The starting design is a 78-residue minibinder that lays two helices against its target, the molybdopterin synthase sulfur carrier subunit from Bacteroidota. All structures and binding outcomes here come from computation, not measurement.

Target: MEVKVIAFGKVAEITGKEFSVTASDTDTLKEQLAVQFPQLADMKFAVALNKRVTEENRVLSNNDTVALMPPYSGG

Starting design: SAADMRAIKTLGDILTNLVGDYKRALAEGDKPERIRMLMGFIEILSPMFRQRVEANGARTPDNLRLLAELDRVIRESQ

Predicted starting complex, target first:
Amino acid sequence: MEVKVIAFGKVAEITGKEFSVTASDTDTLKEQLAVQFPQLADMKFAVALNKRVTEENRVLSNNDTVALMPPYSGG
Amino acid sequence: SAADMRAIKTLGDILTNLVGDYKRALAEGDKPERIRMLMGFIEILSPMFRQRVEANGARTPDNLRLLAELDRVIRESQ
């Protein structure tokens, strides 16, 4: 599934502001990003799928939009 | 630019959904951890949204209304 990614904050400084990724789900997307951008492997960041923050793994569909955001610092 | 406008819309929509979820969580007495998480994201994303709105002259009525509501919910949470 090809999805559009929009990144914010420090994540965007690493990945760029906008790009596309092919992944089956949000966990796989995160793993692929960590391989392509090693700096993300040790960085916490949050994901929004289609404008809603999600902490659980979600299946991706073609033309979905994924936002990469700074983490909530609750821990 | 068109990329800047897309970023503003994306942040605005995420923040609108977060505020709605936050208000529902308070009204329904949800777990404190979830309420804290929702406000935490509101607090992280709000200054990014404000900064982009101001930098791009995107002070539309809808954006200004959202900024005012963000300020209010953050203030009330403290």
């Amino acid at each position: 599934m090809e999805v559009k990614v929009i990144a914010f904050g420090k994540v965007a400084e690493i990945t760029g502001k906008e790009f596309s990724v092919t992944a089956s789900d949000t966990d796989t997307l995160k793993e692929q990003l960590a391989v392509q951008f090693p700096q993300l492997a040790d960085m916490k960041f949050a994901v929004a799928l289609n404008k809603r923050v999600t902490e659980e793994n979600r299946v991706l569909s073609n033309n979905d939009t994924v936002a990469l955001m700074p983490p909530y610092s609750g821990g | 630019s068109a990329a800047d406008m897309r970023a503003i819309k994306t942040l605005g929509d995420i923040l609108t959904n977060l505020v709605g979820d936050y208000k529902r969580a308070l009204a329904e007495g949800d777990k404190p951890e979830r309420i804290r998480m929702l406000m935490g994201f509101i607090e992280i994303l709000s200054p990014m949204f404000r900064q982009r709105v101001e930098a791009n002259g995107a002070r539309t009525p809808d954006n200004l209304r959202l900024l005012a509501e963000l300020d209010r919910v953050i203030r009330e949470s403290q």

Helix 1 runs across the target's strand residues F8, A48 and M69 and alongside K51, R52 and V53. Helix 2 reaches the loop holding target P70 and Y72. The starting design is the first lead.

## Design 1

Problem: Consider K9->Q, I44->T and Q51->R together. Binder K9 sits near the like-charged target K51, I44 rests on target P70, and Q51 has no steady partner. Does predicted binding rise, fall or hold?

Solution: It rises, and all three swaps are carried forward. Binder T44 still touches P70, Q9 and R51 make no steady contact, and binder R52 now meets target F8. Relief of charge repulsion may help, but no swap can be credited alone.

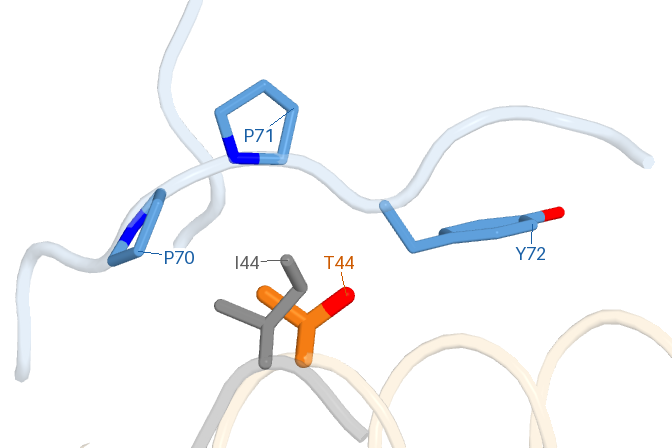
I44->T beside target P70, P71 and Y72, with the old side chain gray, the new one orange and target residues blue. Throughout, dashed lines are the polar contacts of just the one model drawn; the text counts only contacts that most of the models share.

## Design 2

Problem: Binder D21, on helix 1, forms a salt bridge with target R52. Relative to the current lead, would D21->S be expected to raise or lower binding?

Solution: Lower it sharply, so the swap is dropped. Serine makes no steady contact, probably being too short and lacking the charge to hold the arginine.

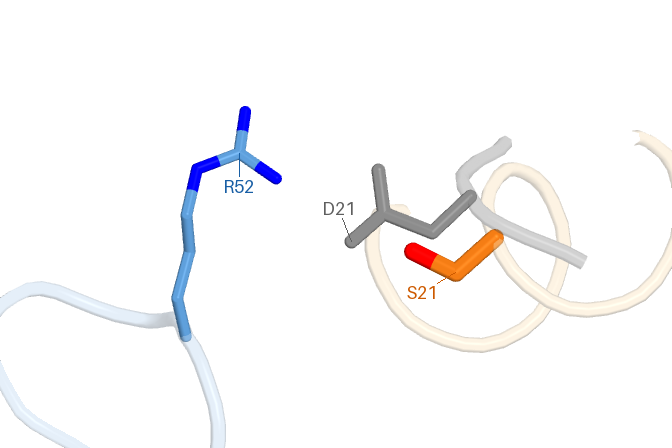
D21->S with target R52.

## Design 3

Problem: Binder D13 lies against target K51 and forms a salt bridge with it. Evaluate the effect of D13->N on predicted affinity.

Solution: It decreases greatly, and D13 stays. Asparagine still touches K51, but the bridge is gone. Since the two side chains are similar in shape, the charge appears to be what matters.

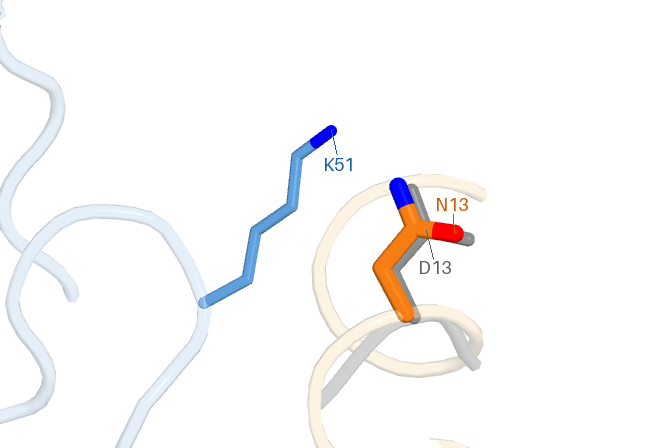
D13->N with target K51.

## Design 4

Problem: Consider T10->Y, F41->M and T44->I. Binder T10 touches target I6 and F8, F41 touches A46, V53 and Y72, and T44 touches P70. What happens to modelled binding?

Solution: It falls, and none is kept. Y10 exchanges F8 for target K51 and T65, M41 exchanges V53 for M69, and I44 adds Y72. Binder I14 also loses target A48. The hydrophobic core may fit less well, though the blame cannot be divided.

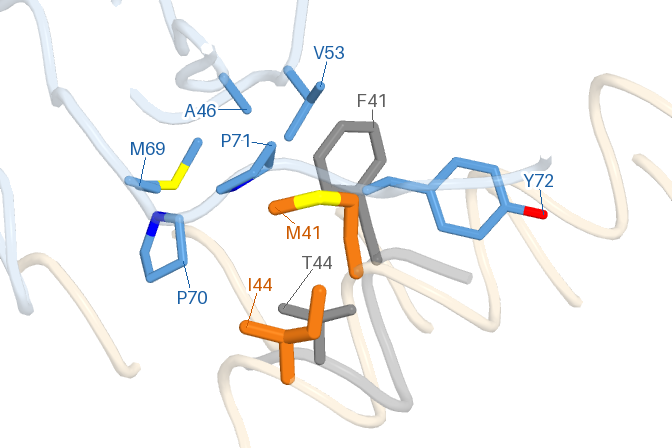
F41->M and T44->I among target A46, V53, M69, P70 and Y72.

## Design 5

Problem: Binder N17 hydrogen-bonds to the backbone of target K51 and leans on target R52. Would N17->R be expected to raise or lower binding?

Solution: Lower it, so N17 remains. The binder adopts a different pose, with R17 against target F8 and K17. A long, positive side chain probably cannot replace a short amide beside two positive target residues.

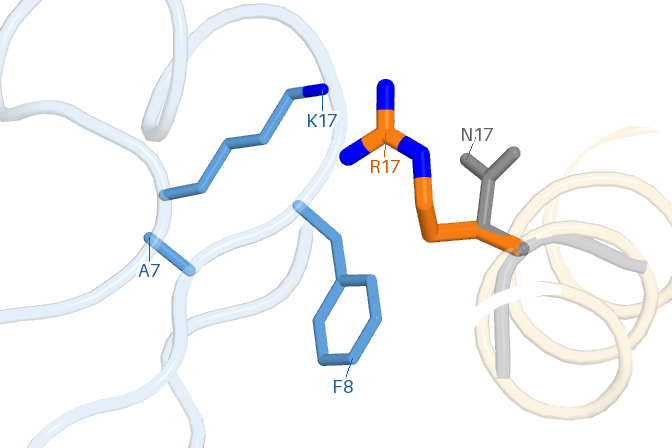
N17->R with target A7, F8 and K17, the old binder laid onto the new pose.

## Design 6

Problem: Binder M48, on helix 2, contacts target F8 and P70. Evaluate the effect of M48->Q on predicted affinity.

Solution: It drops steeply, and the swap is discarded. The binder can no longer be placed with confidence. Glutamine is close to methionine in length, suggesting that its polar tip is unsuited to these nonpolar rings.

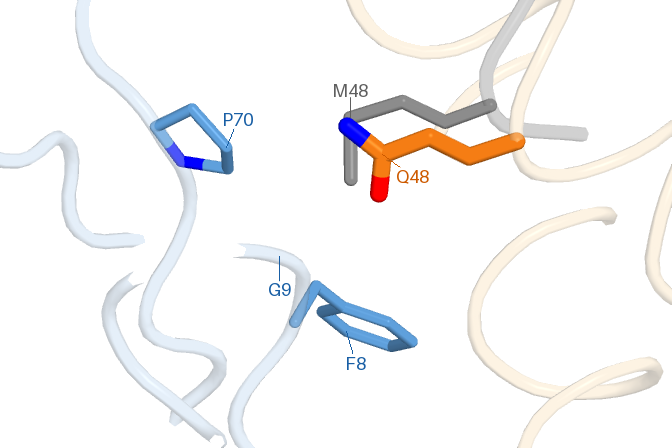
M48->Q near target F8, G9 and P70.

## Design 7

Problem: Consider A7->Q, where the helix 1 alanine touches target F8. Does it raise, lower or preserve predicted binding?

Solution: It roughly preserves it, and the current lead stands. Q7 keeps F8, reaches target K17 and hydrogen-bonds to the backbone of target A7, while binder R52 loses F8. The gains and the loss may cancel.

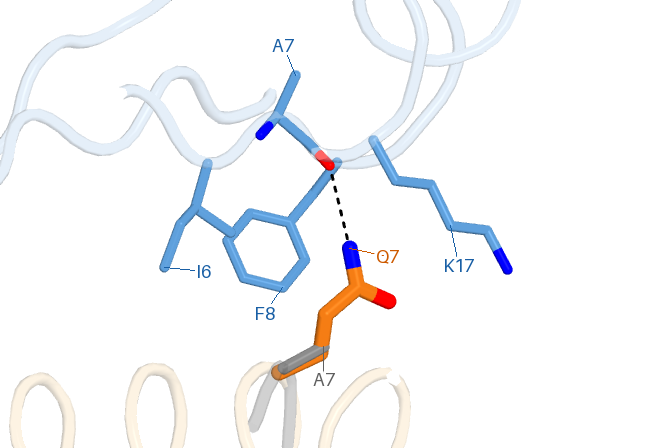
A7->Q with target I6, A7, F8 and K17.

## Design 8

Problem: Binder M48 still lies against target F8 and P70. Would M48->N be expected to raise or lower binding?

Solution: Lower it greatly, again leaving no reliable pose, so methionine stays. Amides of both lengths fare badly, which points to a need for hydrophobic packing here.

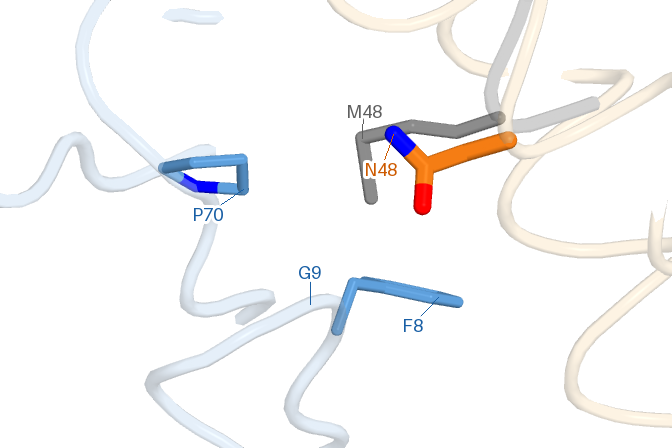
M48->N near target F8, G9 and P70.

## Design 9

Problem: Binder T16, on helix 1, has no lasting contact with the target. Evaluate the effect of T16->I on predicted affinity.

Solution: It increases, making this the current lead. I16 has no steady partner either, so the contacts do not explain the gain. Isoleucine may suit the helix better than threonine does.

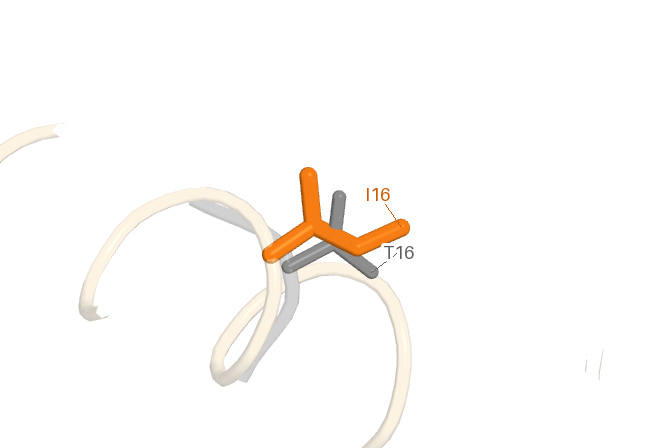
T16->I, with no target residue close enough to draw.

## Design 10

Problem: Consider I14->M, where the binder's isoleucine nestles among target A48, K51 and M69. Does modelled binding rise, fall or hold?

Solution: It falls a long way, and I14 is retained. Methionine gains F8 and A67 but loses A48. Elsewhere, binder A7 and R52 lose target F8, and T44 loses P70. The longer chain seems to disturb how both helices sit.

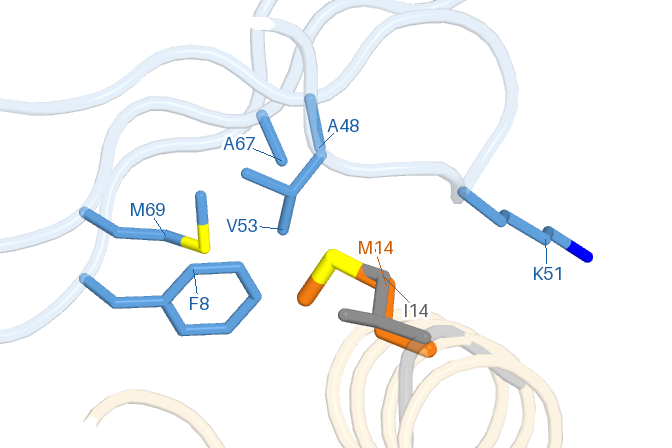
I14->M among target F8, A48, K51, A67 and M69.

## Design 11

Problem: Binder G40, on helix 2, only grazes target Y72. Would G40->L be expected to raise or lower binding?

Solution: Lower it substantially, so glycine stays. Leucine does pack against Y72, and no other contact change accounts for the result. It may crowd the target's loop.

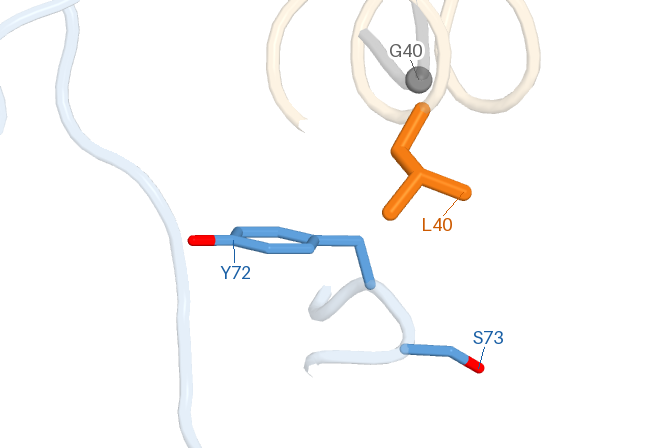
G40->L with target Y72 and S73.

## Design 12

Problem: Binder D21 pairs with the charge of target R52. Evaluate the effect of D21->P on predicted affinity.

Solution: It decreases sharply, and the swap is dropped. The bridge disappears, binder N17 loses a hydrogen bond to target R52, and binder R24 no longer sits near that arginine. As with serine, the missing charge is the likely cause, and proline may also bend the helix.

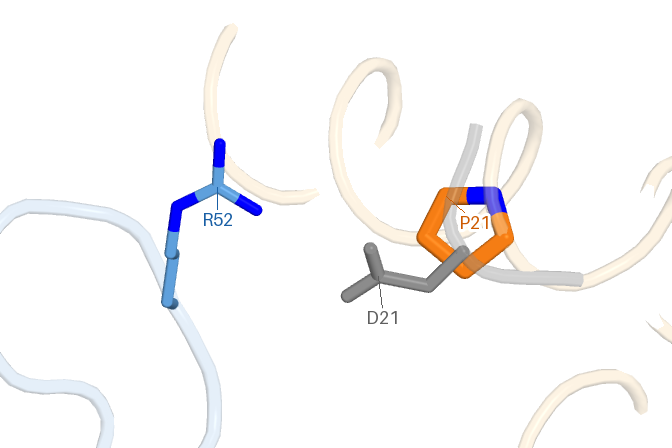
D21->P with target R52.

## Design 13

Problem: Consider I14->V at the binder position facing target A48, K51 and M69. What happens to predicted binding?

Solution: It weakens, though less than with methionine, and the current lead stands. Valine keeps K51 and M69 but misses A48, while binder F41 picks up target P71. Both the longer and the shorter replacement lose A48, suggesting that isoleucine's shape matters.

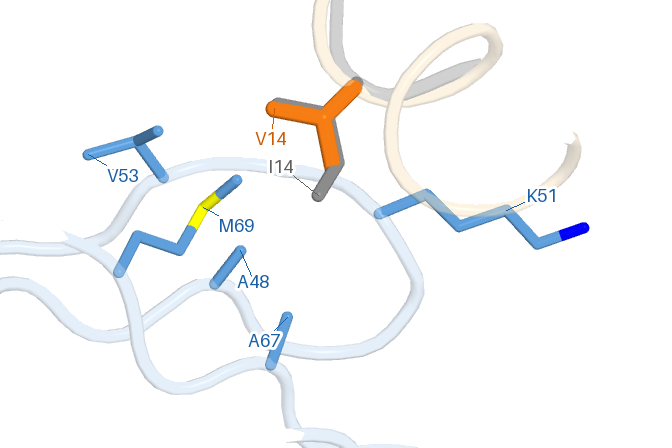
I14->V among target A48, K51, V53, A67 and M69.

## Design 14

Problem: The binder's own R52, on helix 2, rests on target F8. Would R52->M be expected to raise or lower binding?

Solution: Raise it, and this becomes the current lead. M52 keeps the F8 contact, probably covering the ring without the cost of partly burying a charge. The gain comes even though binder N17 loses its hydrogen bond to target R52.

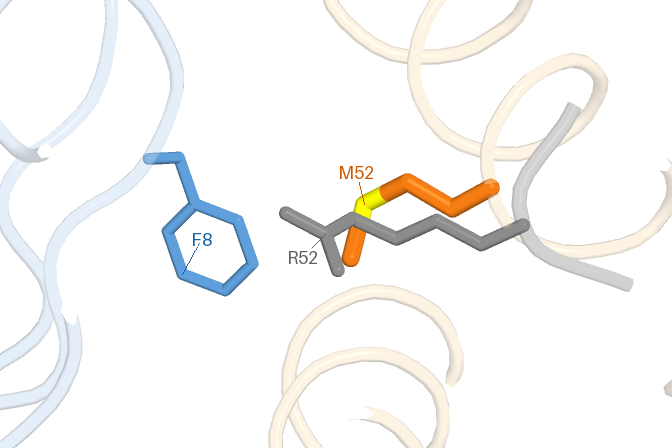
Binder R52->M with target F8.

## Design 15

Problem: Binder D4 and R6 form salt bridges with target K17 and E18 respectively, R6 also lies near target K4, and I14 contacts A48, K51 and M69. Evaluate the joint effect of D4->E, R6->H and I14->Q on predicted affinity.

Solution: It decreases greatly, no dependable pose emerges, and none is kept. A polar group in the hydrophobic site at 14 is a plausible cause, but so is disruption of the bridges.

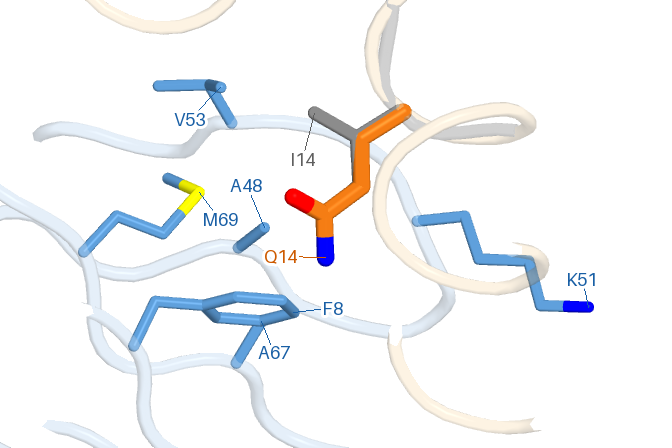
I14->Q near target A48, K51 and M69, the variant laid onto the earlier design's pose.

## Design 16

Problem: Consider D13->N, I14->L and L18->V. Binder D13 bridges to target K51, I14 touches A48, K51 and M69, and L18 touches V53. Does modelled binding rise, fall or hold?

Solution: It falls steeply, and all three are discarded. N13 loses the bridge, L14 keeps isoleucine's partners and adds target R52, V18 hardly reaches V53, and binder A7 loses target F8. D13->N alone caused a large predicted drop, so the other swaps cannot be judged.

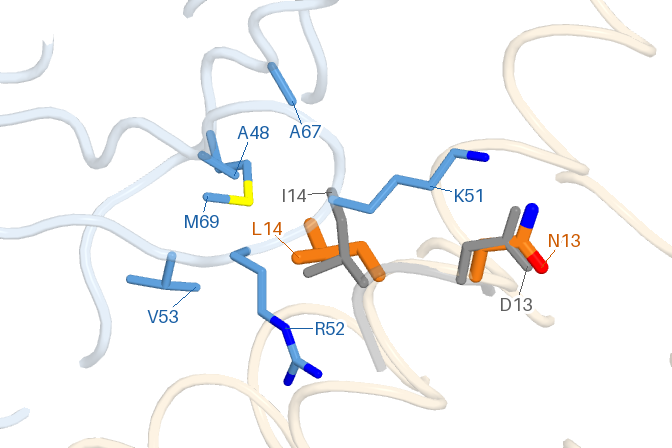
I14->L and D13->N with target A48, K51, R52 and M69.

## What the target wants

The best overall is design 14, carrying K9->Q, T16->I, I44->T, Q51->R and R52->M. It is predicted to bind far better than the start, with a confidently modelled interface.

Final design: SAADMRAIQTLGDILINLVGDYKRALAEGDKPERIRMLMGFIETLSPMFRRMVEANGARTPDNLRLLAELDRVIRESQ

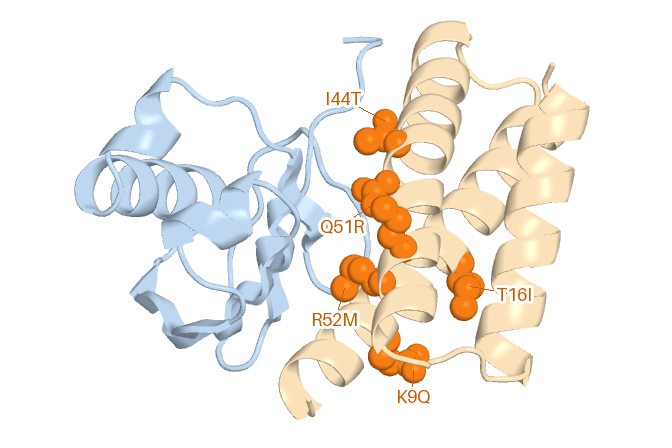
The final complex, target pale blue and binder pale orange, with side chains that differ from the start as orange spheres.

The predictions favor a closely fitted hydrophobic core flanked by acidic residues. Binder D13 and D21 supply negative charges for target K51 and R52, and the short amide of N17 meets the K51 backbone. In the core, they favor isoleucine at binder position 14, against target A48 and M69, and methionine at 48 and 52, against target F8. Binder L11, L18, F41 and L45 complete this surface, and D4 and R6 add salt bridges, though none of these was tested alone.

The predictions argue against neutralizing D13 or D21, putting an amide at 48 or arginine at 17, lengthening or shortening I14, and adding bulk at G40. Extra contacts alone do not ensure better predicted binding.